A binder for this site on a DUF4145 domain-containing protein from Pseudomonadota faced two chemical tasks. It had to satisfy the exposed backbone of an extended loop, and it had to cover the neighbouring helices, where hydrophobic side chains sit among charged ones. All structures and binding outcomes described here were computed, not measured.

Target sequence: MDESAAKWEELLNPDIAREKLISASLYIAAFEILKDSICNRIRSFYSIGFDPTGSITDRKYTSEVLARNRSPLYASLDWLKEHEVLDSADIESFERIKAIRNNMAHNLQSLIFGESSFGHVEMFQELAALLRKIEAWWVINVKIPTNPNFDGQEIDEDGVVPGPVIMLQIMIEVATGNKEYLDRYREMCGREH

Starting minibinder, 63 residues: LSIKNYQFIPDYDPTDDEMILAYFLADIAAEKMGTDNVIVLVEEDDDGNMEVNVLKVKKRKKQ

Co-folded model of the target and the binder:
Amino acid sequence: MDESAAKWEELLNPDIAREKLISASLYIAAFEILKDSICNRIRSFYSIGFDPTGSITDRKYTSEVLARNRSPLYASLDWLKEHEVLDSADIESFERIKAIRNNMAHNLQSLIFGESSFGHVEMFQELAALLRKIEAWWVINVKIPTNPNFDGQEIDEDGVVPGPVIMLQIMIEVATGNKEYLDRYREMCGREH
Amino acid sequence: LSIKNYQFIPDYDPTDDEMILAYFLADIAAEKMGTDNVIVLVEEDDDGNMEVNVLKVKKRKKQ
Repeated sequence: MDESAAKWEELLNPDIAREKLISASLYIAAFEILKDSICNRIRSFYSIGFDPTGSITDRKYTSEVLARNRSPLYASLDWLKEHEVLDSADIESFERIKAIRNNMAHNLQSLIFGESSFGHVEMFQELAALLRKIEAWWVINVKIPTNPNFDGQEIDEDGVVPGPVIMLQIMIEVATGNKEYLDRYREMCGREH
Repeated sequence: LSIKNYQFIPDYDPTDDEMILAYFLADIAAEKMGTDNVIVLVEEDDDGNMEVNVLKVKKRKKQ
């Protein structure tokens, strides 16, 4: 089979086309979850007050976070780096994650004709690892220390699984055809067929 | 149906349906961690939605 015929067989194969589209959509959704984690946890952290001229938190958020960069995303990344949530290698990982997201949006024809690879599992893993690092930092350094129900508890700081990470893992498994989670959920709800 | 005993720390009063979901999420996380000795932190975000975090309890020597 020549190369042109092989490309058309792939393009016309509905299982292959579905996998490529699902994989691209999952990556874009995961990237948006990561962006929200980078930006919104900081914003919530600065939301602790109000006065008649406006929120005191909003002024501190503006002056201590947004002033770092014209992009709220890069301002937030700079804040996370200064507070040692992320290091330089993490920023480089984010740039790789973002570059792939941008390439998907720019190279639609490559998605259609099979010239781009779907199933870049390593980049999903980098994205999930970065998301876990950010979310776990907030749990360990803010949520646990301010909750007296954790007094006397020894938490393995390497064993924190944040909710957004769980949801991302479920999304990937369900979208790739895993029916086990639906069955388990139905059993817990008492909705067996 | 095998029911595992997770330690829940609810930061509000979740509904029965929310607790089923929190249990489901905790079960998935505990399975991937390879331990049932976890604390499940159940919180409400700024929009009133349930937020779950699963935390491994540190053990020294268990029998």

The binder's third strand paired with the target's backbone between E154 and G163, while its helix lay across target residues from I166 to M188. Each variant was built on the running best, initially this starting design. Replacements always refer to the binder.

## Variant 1

Honestly, the I20M+E43D+L55Y mutant looked like a large step backward in predicted binding. M20 still lay against target M188, and D43 kept the salt bridge to target K143. On the third strand, Y55 touched the same hydrophobic pocket as the leucine had: target V139, I144, F150, I155 and V160. A rigid, polar-tipped ring may have fitted poorly there, but these contacts did not explain the loss.

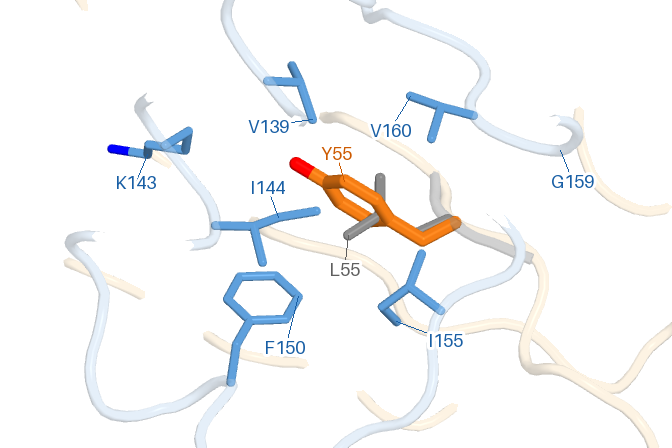
L55Y among target V139, I144, F150, I155 and V160, with the old side chain gray, the new one orange and target residues blue. In every panel, a dashed line is a polar contact in that particular model; the text goes by what most predictions agree on, which may be fewer bonds.

## Variant 2

For Q7G+L25M+E43A+K56T, the prediction was essentially no change from the running best. A43 gave up the salt bridge to target K143, and T56 lost target D156 while still hydrogen-bonding to G159. In the helix, M25 added target M167 to its contact with I166, and G7 shed only a marginal contact. The lost interactions were apparently dispensable, or were offset.

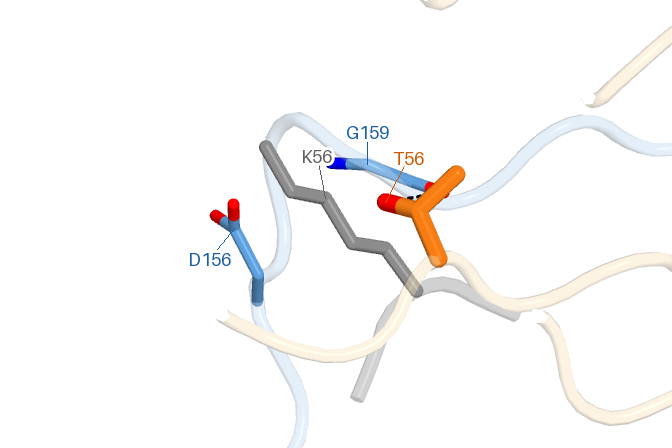
K56T beside target D156 and G159.

## Variant 3

In mutant D27E+L41G+V52R, predicted target binding was greatly diminished. E27 retained the salt bridge to target R184, and R52 the backbone bond to target G163. G41, however, lost the leucine's packing against target K143 and F150. That packing had also lapsed in variant 2 without evident cost, so the trouble may have been glycine loosening the binder's second strand, though the other replacements could have contributed.

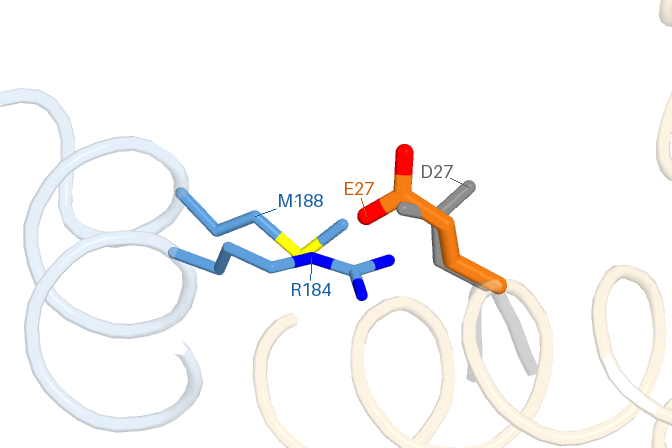
D27E beside target R184 and M188.

## Variant 4

The computed consequence of L25P+I28L+V52T+K56L was much weaker binding. Contacts hardly changed: P25 still met target I166, L28 met I170 and Y181, and T52 and L56 kept their backbone bonds, although L56 stopped packing against target D156. Proline lacks the amide hydrogen that a helix needs, so strain in the binder's helix was a plausible but unproven cause.

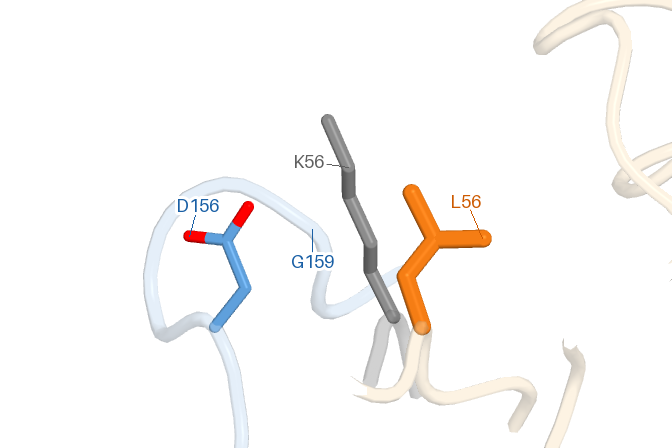
K56L next to target D156 and G159.

## Variant 5

Judged against the running best, the Q7K+I9P+N53Q variant's modelled hold was neither firmer nor looser. On the first strand, K7 gained a salt bridge to target D151 and a hydrogen bond to the N149 backbone, while P9 lost most of the isoleucine's contact with target N149 and F150. Q53 kept its bond to target G163 and reached K143. Gains and losses may have cancelled.

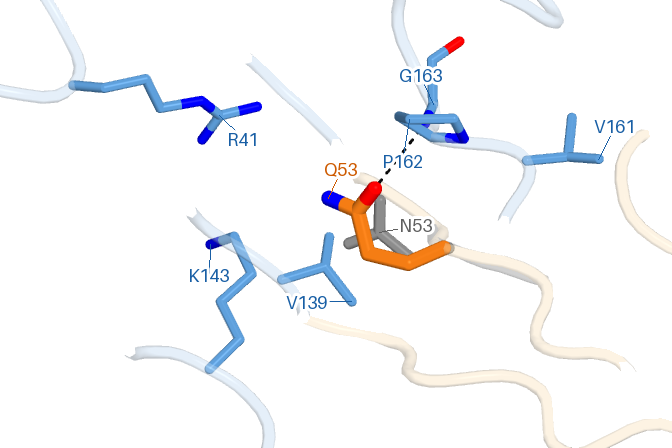
N53Q with target R41, V139, K143 and G163.

## Variant 6

The L1N+A29Q+L55M mutant looked like an improvement in predicted binding and became the running best. In the helix, Q29 traded the alanine's contact with target V161 for a hydrogen bond to Q169, while staying against I166. M55 occupied the same pocket as the leucine, and N1 made no lasting contact. Binder K32 also gained a salt bridge to target E173. The new polar bonds or methionine's flexibility could each have helped.

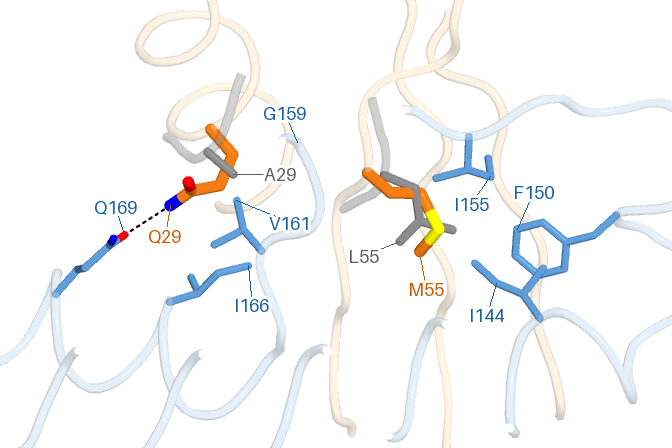
L55M and A29Q with target I144, F150, I155, V161, I166 and Q169.

## Variant 7

N1S+Y23F+R60K gave no appreciable predicted change from the running best. F23 rested on target M188, which the tyrosine had only grazed, while S1 and K60 made no lasting contacts. The bridge from binder K32 to target E173 disappeared. These peripheral changes seemed to matter little.

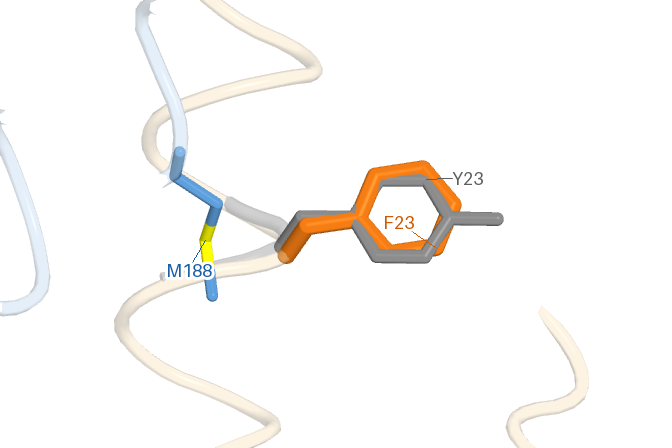
Y23F beside target M188.

## Variant 8

In mutant Q7R+V57A+R60K, computed binding was preserved. R7 kept the glutamine's hydrogen bond to target Q153 and added one to the N149 backbone. A57 and K60, in the binder's tail, only brushed the target, like their predecessors. An extra hydrogen bond at the rim may have bought little because water competes for the same partners.

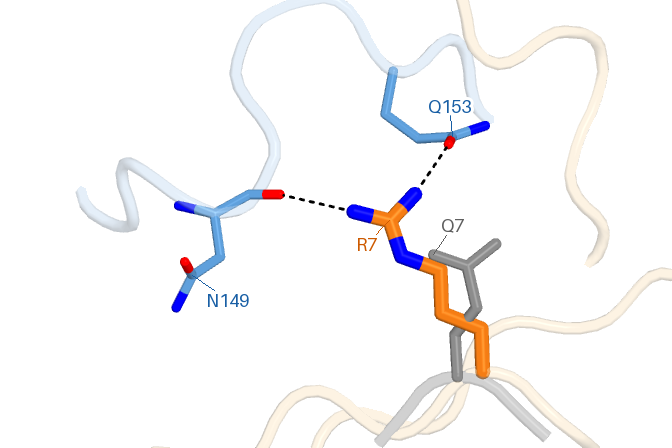
Q7R with target N149 and Q153.

## Variant 9

I9V+F24L+V54L led to weaker predicted binding. V9 kept its contacts with target N149 and F150. L24 stayed against target R184, Y185 and M188 but no longer reached Y181. L54 maintained the backbone pairing with target V161 but lost the valine's packing on I166. Valine's branching near the backbone favors a strand, which leucine may have supported less well, but no replacement was isolated.

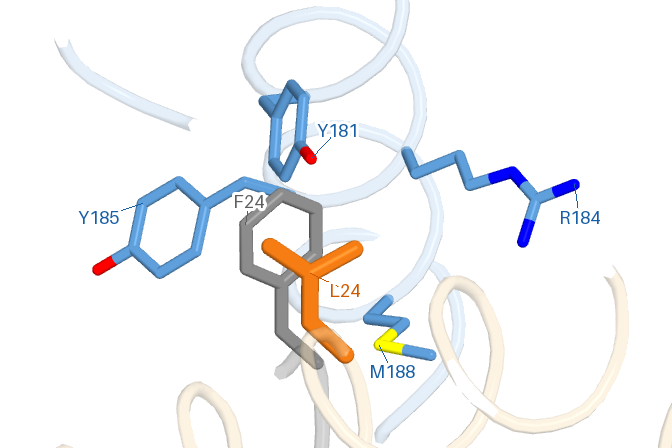
F24L with target Y181, R184, Y185 and M188.

## Variant 10

The F24I+I28W+Q29Y variant's modelled grip was about as firm as the running best's. I24 retained only target Y185, whereas W28 spread from target Y181 across I166, Q169 and I170. Y29 gave up the bond to target Q169 for one to the G159 backbone, and packed against V161. The larger rings may have compensated for what position 24 lost.

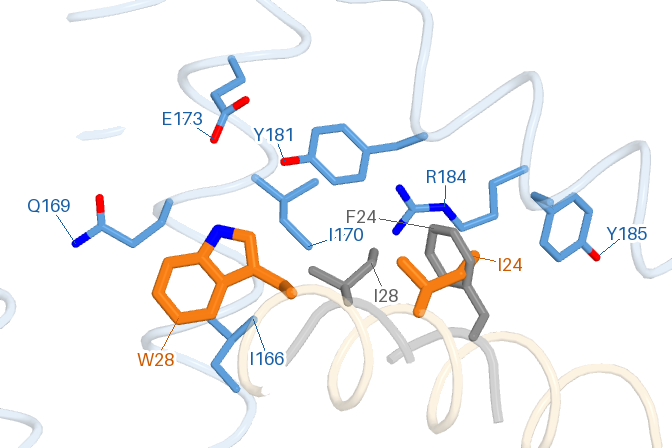
F24I and I28W with target I166, Q169, I170, Y181 and Y185.

## Variant 11

The L21T+D27S+E31I+V54A mutant looked like a step backward in the predictions. T21 gained a hydrogen bond to target Y185, but S27 and I31 removed both salt bridges to target R184. A54 kept its backbone pairing while losing target I166. Either leaving that arginine without a partner or shrinking the strand residue could have accounted for the decline.

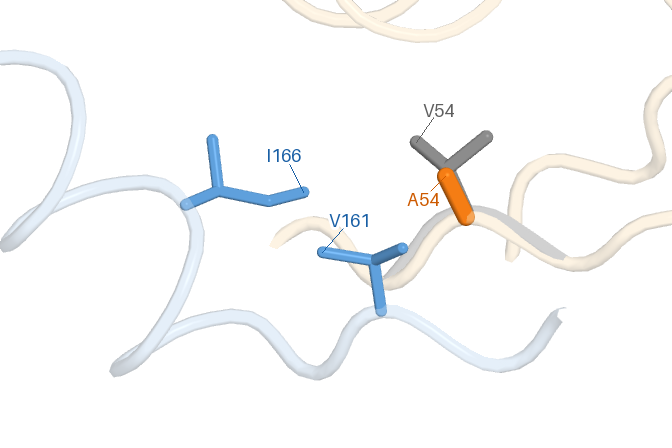
V54A near target V161 and I166.

## Variant 12

I3Y+F24H+E51Y+N53M was a large predicted regression from the running best. On the third strand, Y51 exchanged the glutamate's salt bridges to target R41 and K143 for packing on G163, P164 and M167. M53 lay against target V139 and P162 but could not form the asparagine's hydrogen bond to G163. H24 kept the phenylalanine's neighbours and bonded to the target Y181 backbone, while Y3 stayed clear of the target. The lost polar anchors, or a polar ring in a largely hydrophobic patch, may have been costly.

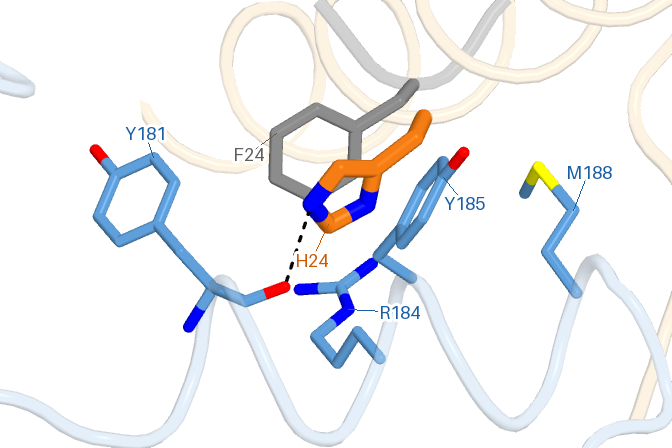
F24H among target Y181, R184, Y185 and M188.

## Variant 13

In mutant Y23L+D27W+I39L+V54W, modelled binding was sharply diminished. W27 replaced the salt bridge to target R184 with packing on Y181, R184 and M188. L23 lost a marginal contact, and L39, on the second strand, added target I155. W54 kept its backbone pairing but packed against target V161 instead of I166. Its bulk may have disturbed the fit, since binder M33 lost its own contact with V161.

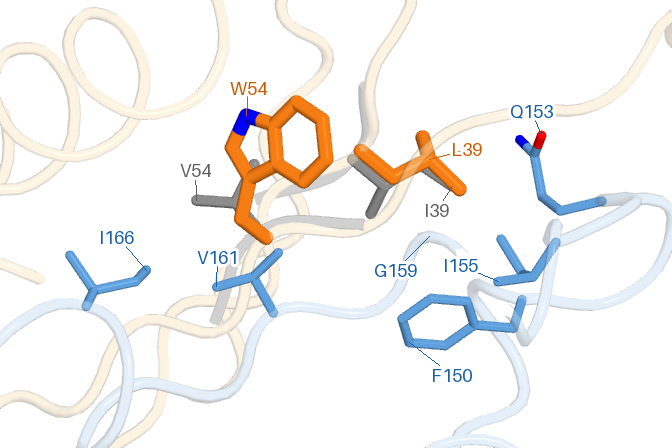
V54W and I39L with target F150, Q153, I155, V161 and I166.

## Variant 14

The predicted consequence of F24L+N53T+M55I+K62I was stronger binding, making this the new running best. T53 kept the hydrogen bond to target G163 and added packing on V139 and P162. I55 occupied the same pocket as the methionine, and I62 made no lasting contact. Threonine and isoleucine both favor strands and may have steadied the pairing. L24 again lost target Y181, but binder L25 now reached it and I170. Since F24L had also appeared in the weaker variant 9, its own contribution remained uncertain.

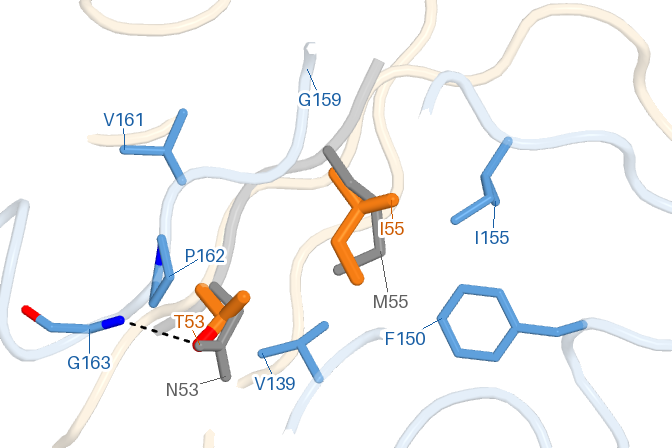
M55I and N53T with target V139, F150, I155, P162 and G163.

## Variant 15

Against the running best, the computed hold of E51Y+K56L+R60H+K61R was looser. Y51 hydrogen-bonded to target R41 but lost the salt bridges to R41 and K143. L56 kept its backbone bonds while losing the salt bridge to target D156. H60 and R61 no longer held contact with target G152 and Q153. Lost charge pairing was a reasonable explanation, though no single replacement could be blamed.

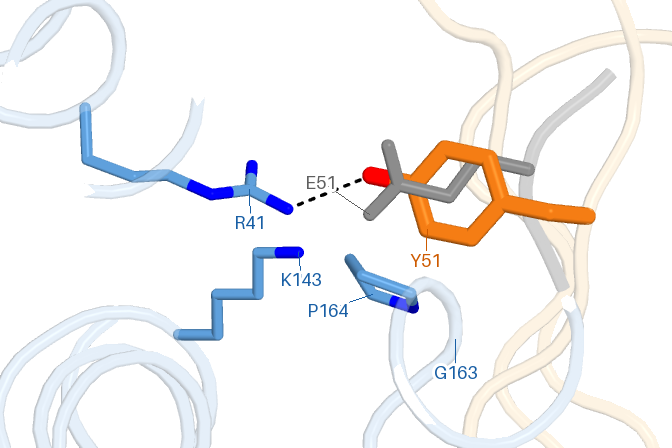
E51Y with target R41, K143, G163 and P164.

## What the predictions favored

The best design overall was variant 14, carrying L1N+F24L+A29Q+N53T+L55I+K62I relative to the start. Its predicted binding was far better than the starting design's, and its interface was modelled with confidence.

Final sequence: NSIKNYQFIPDYDPTDDEMILAYLLADIQAEKMGTDNVIVLVEEDDDGNMEVTVIKVKKRKIQ

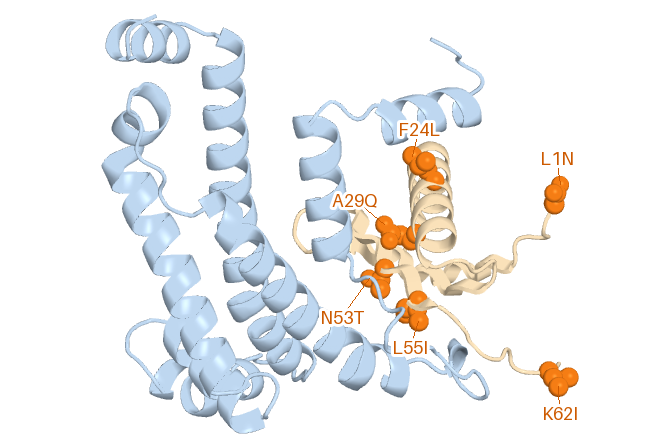
The final complex, with the target pale blue, the binder pale orange and side chains that differ from the start as orange spheres.

Because replacements always came in groups, the preferences at individual positions remained inferences. The predictions favored a binder strand paired with the target's loop through positions 54, 56 and 58. Along it, they favored threonine at 53, bonding to target G163, valine at 54, and an aliphatic residue such as isoleucine at 55, in the pocket around target F150. Glutamate at 51 suited target R41 and K143, and lysine at 56 suited D156, although threonine was tolerated there.

On the binder's helix, they favored hydrophobic side chains at 20, 24, 25 and 28, covering target I166, I170, Y181, Y185 and M188. Glutamine at 29 could bond to target Q169, and acidic residues at 27 and 31 could partner R184. Binder positions 1, 7 and 43 seemed more forgiving.

The changes to avoid, each seen only in variants predicted to bind worse, included proline within the helix, glycine at 41, histidine at 24, tyrosine at 51 or 55, leucine at 56, and every replacement tried for V54.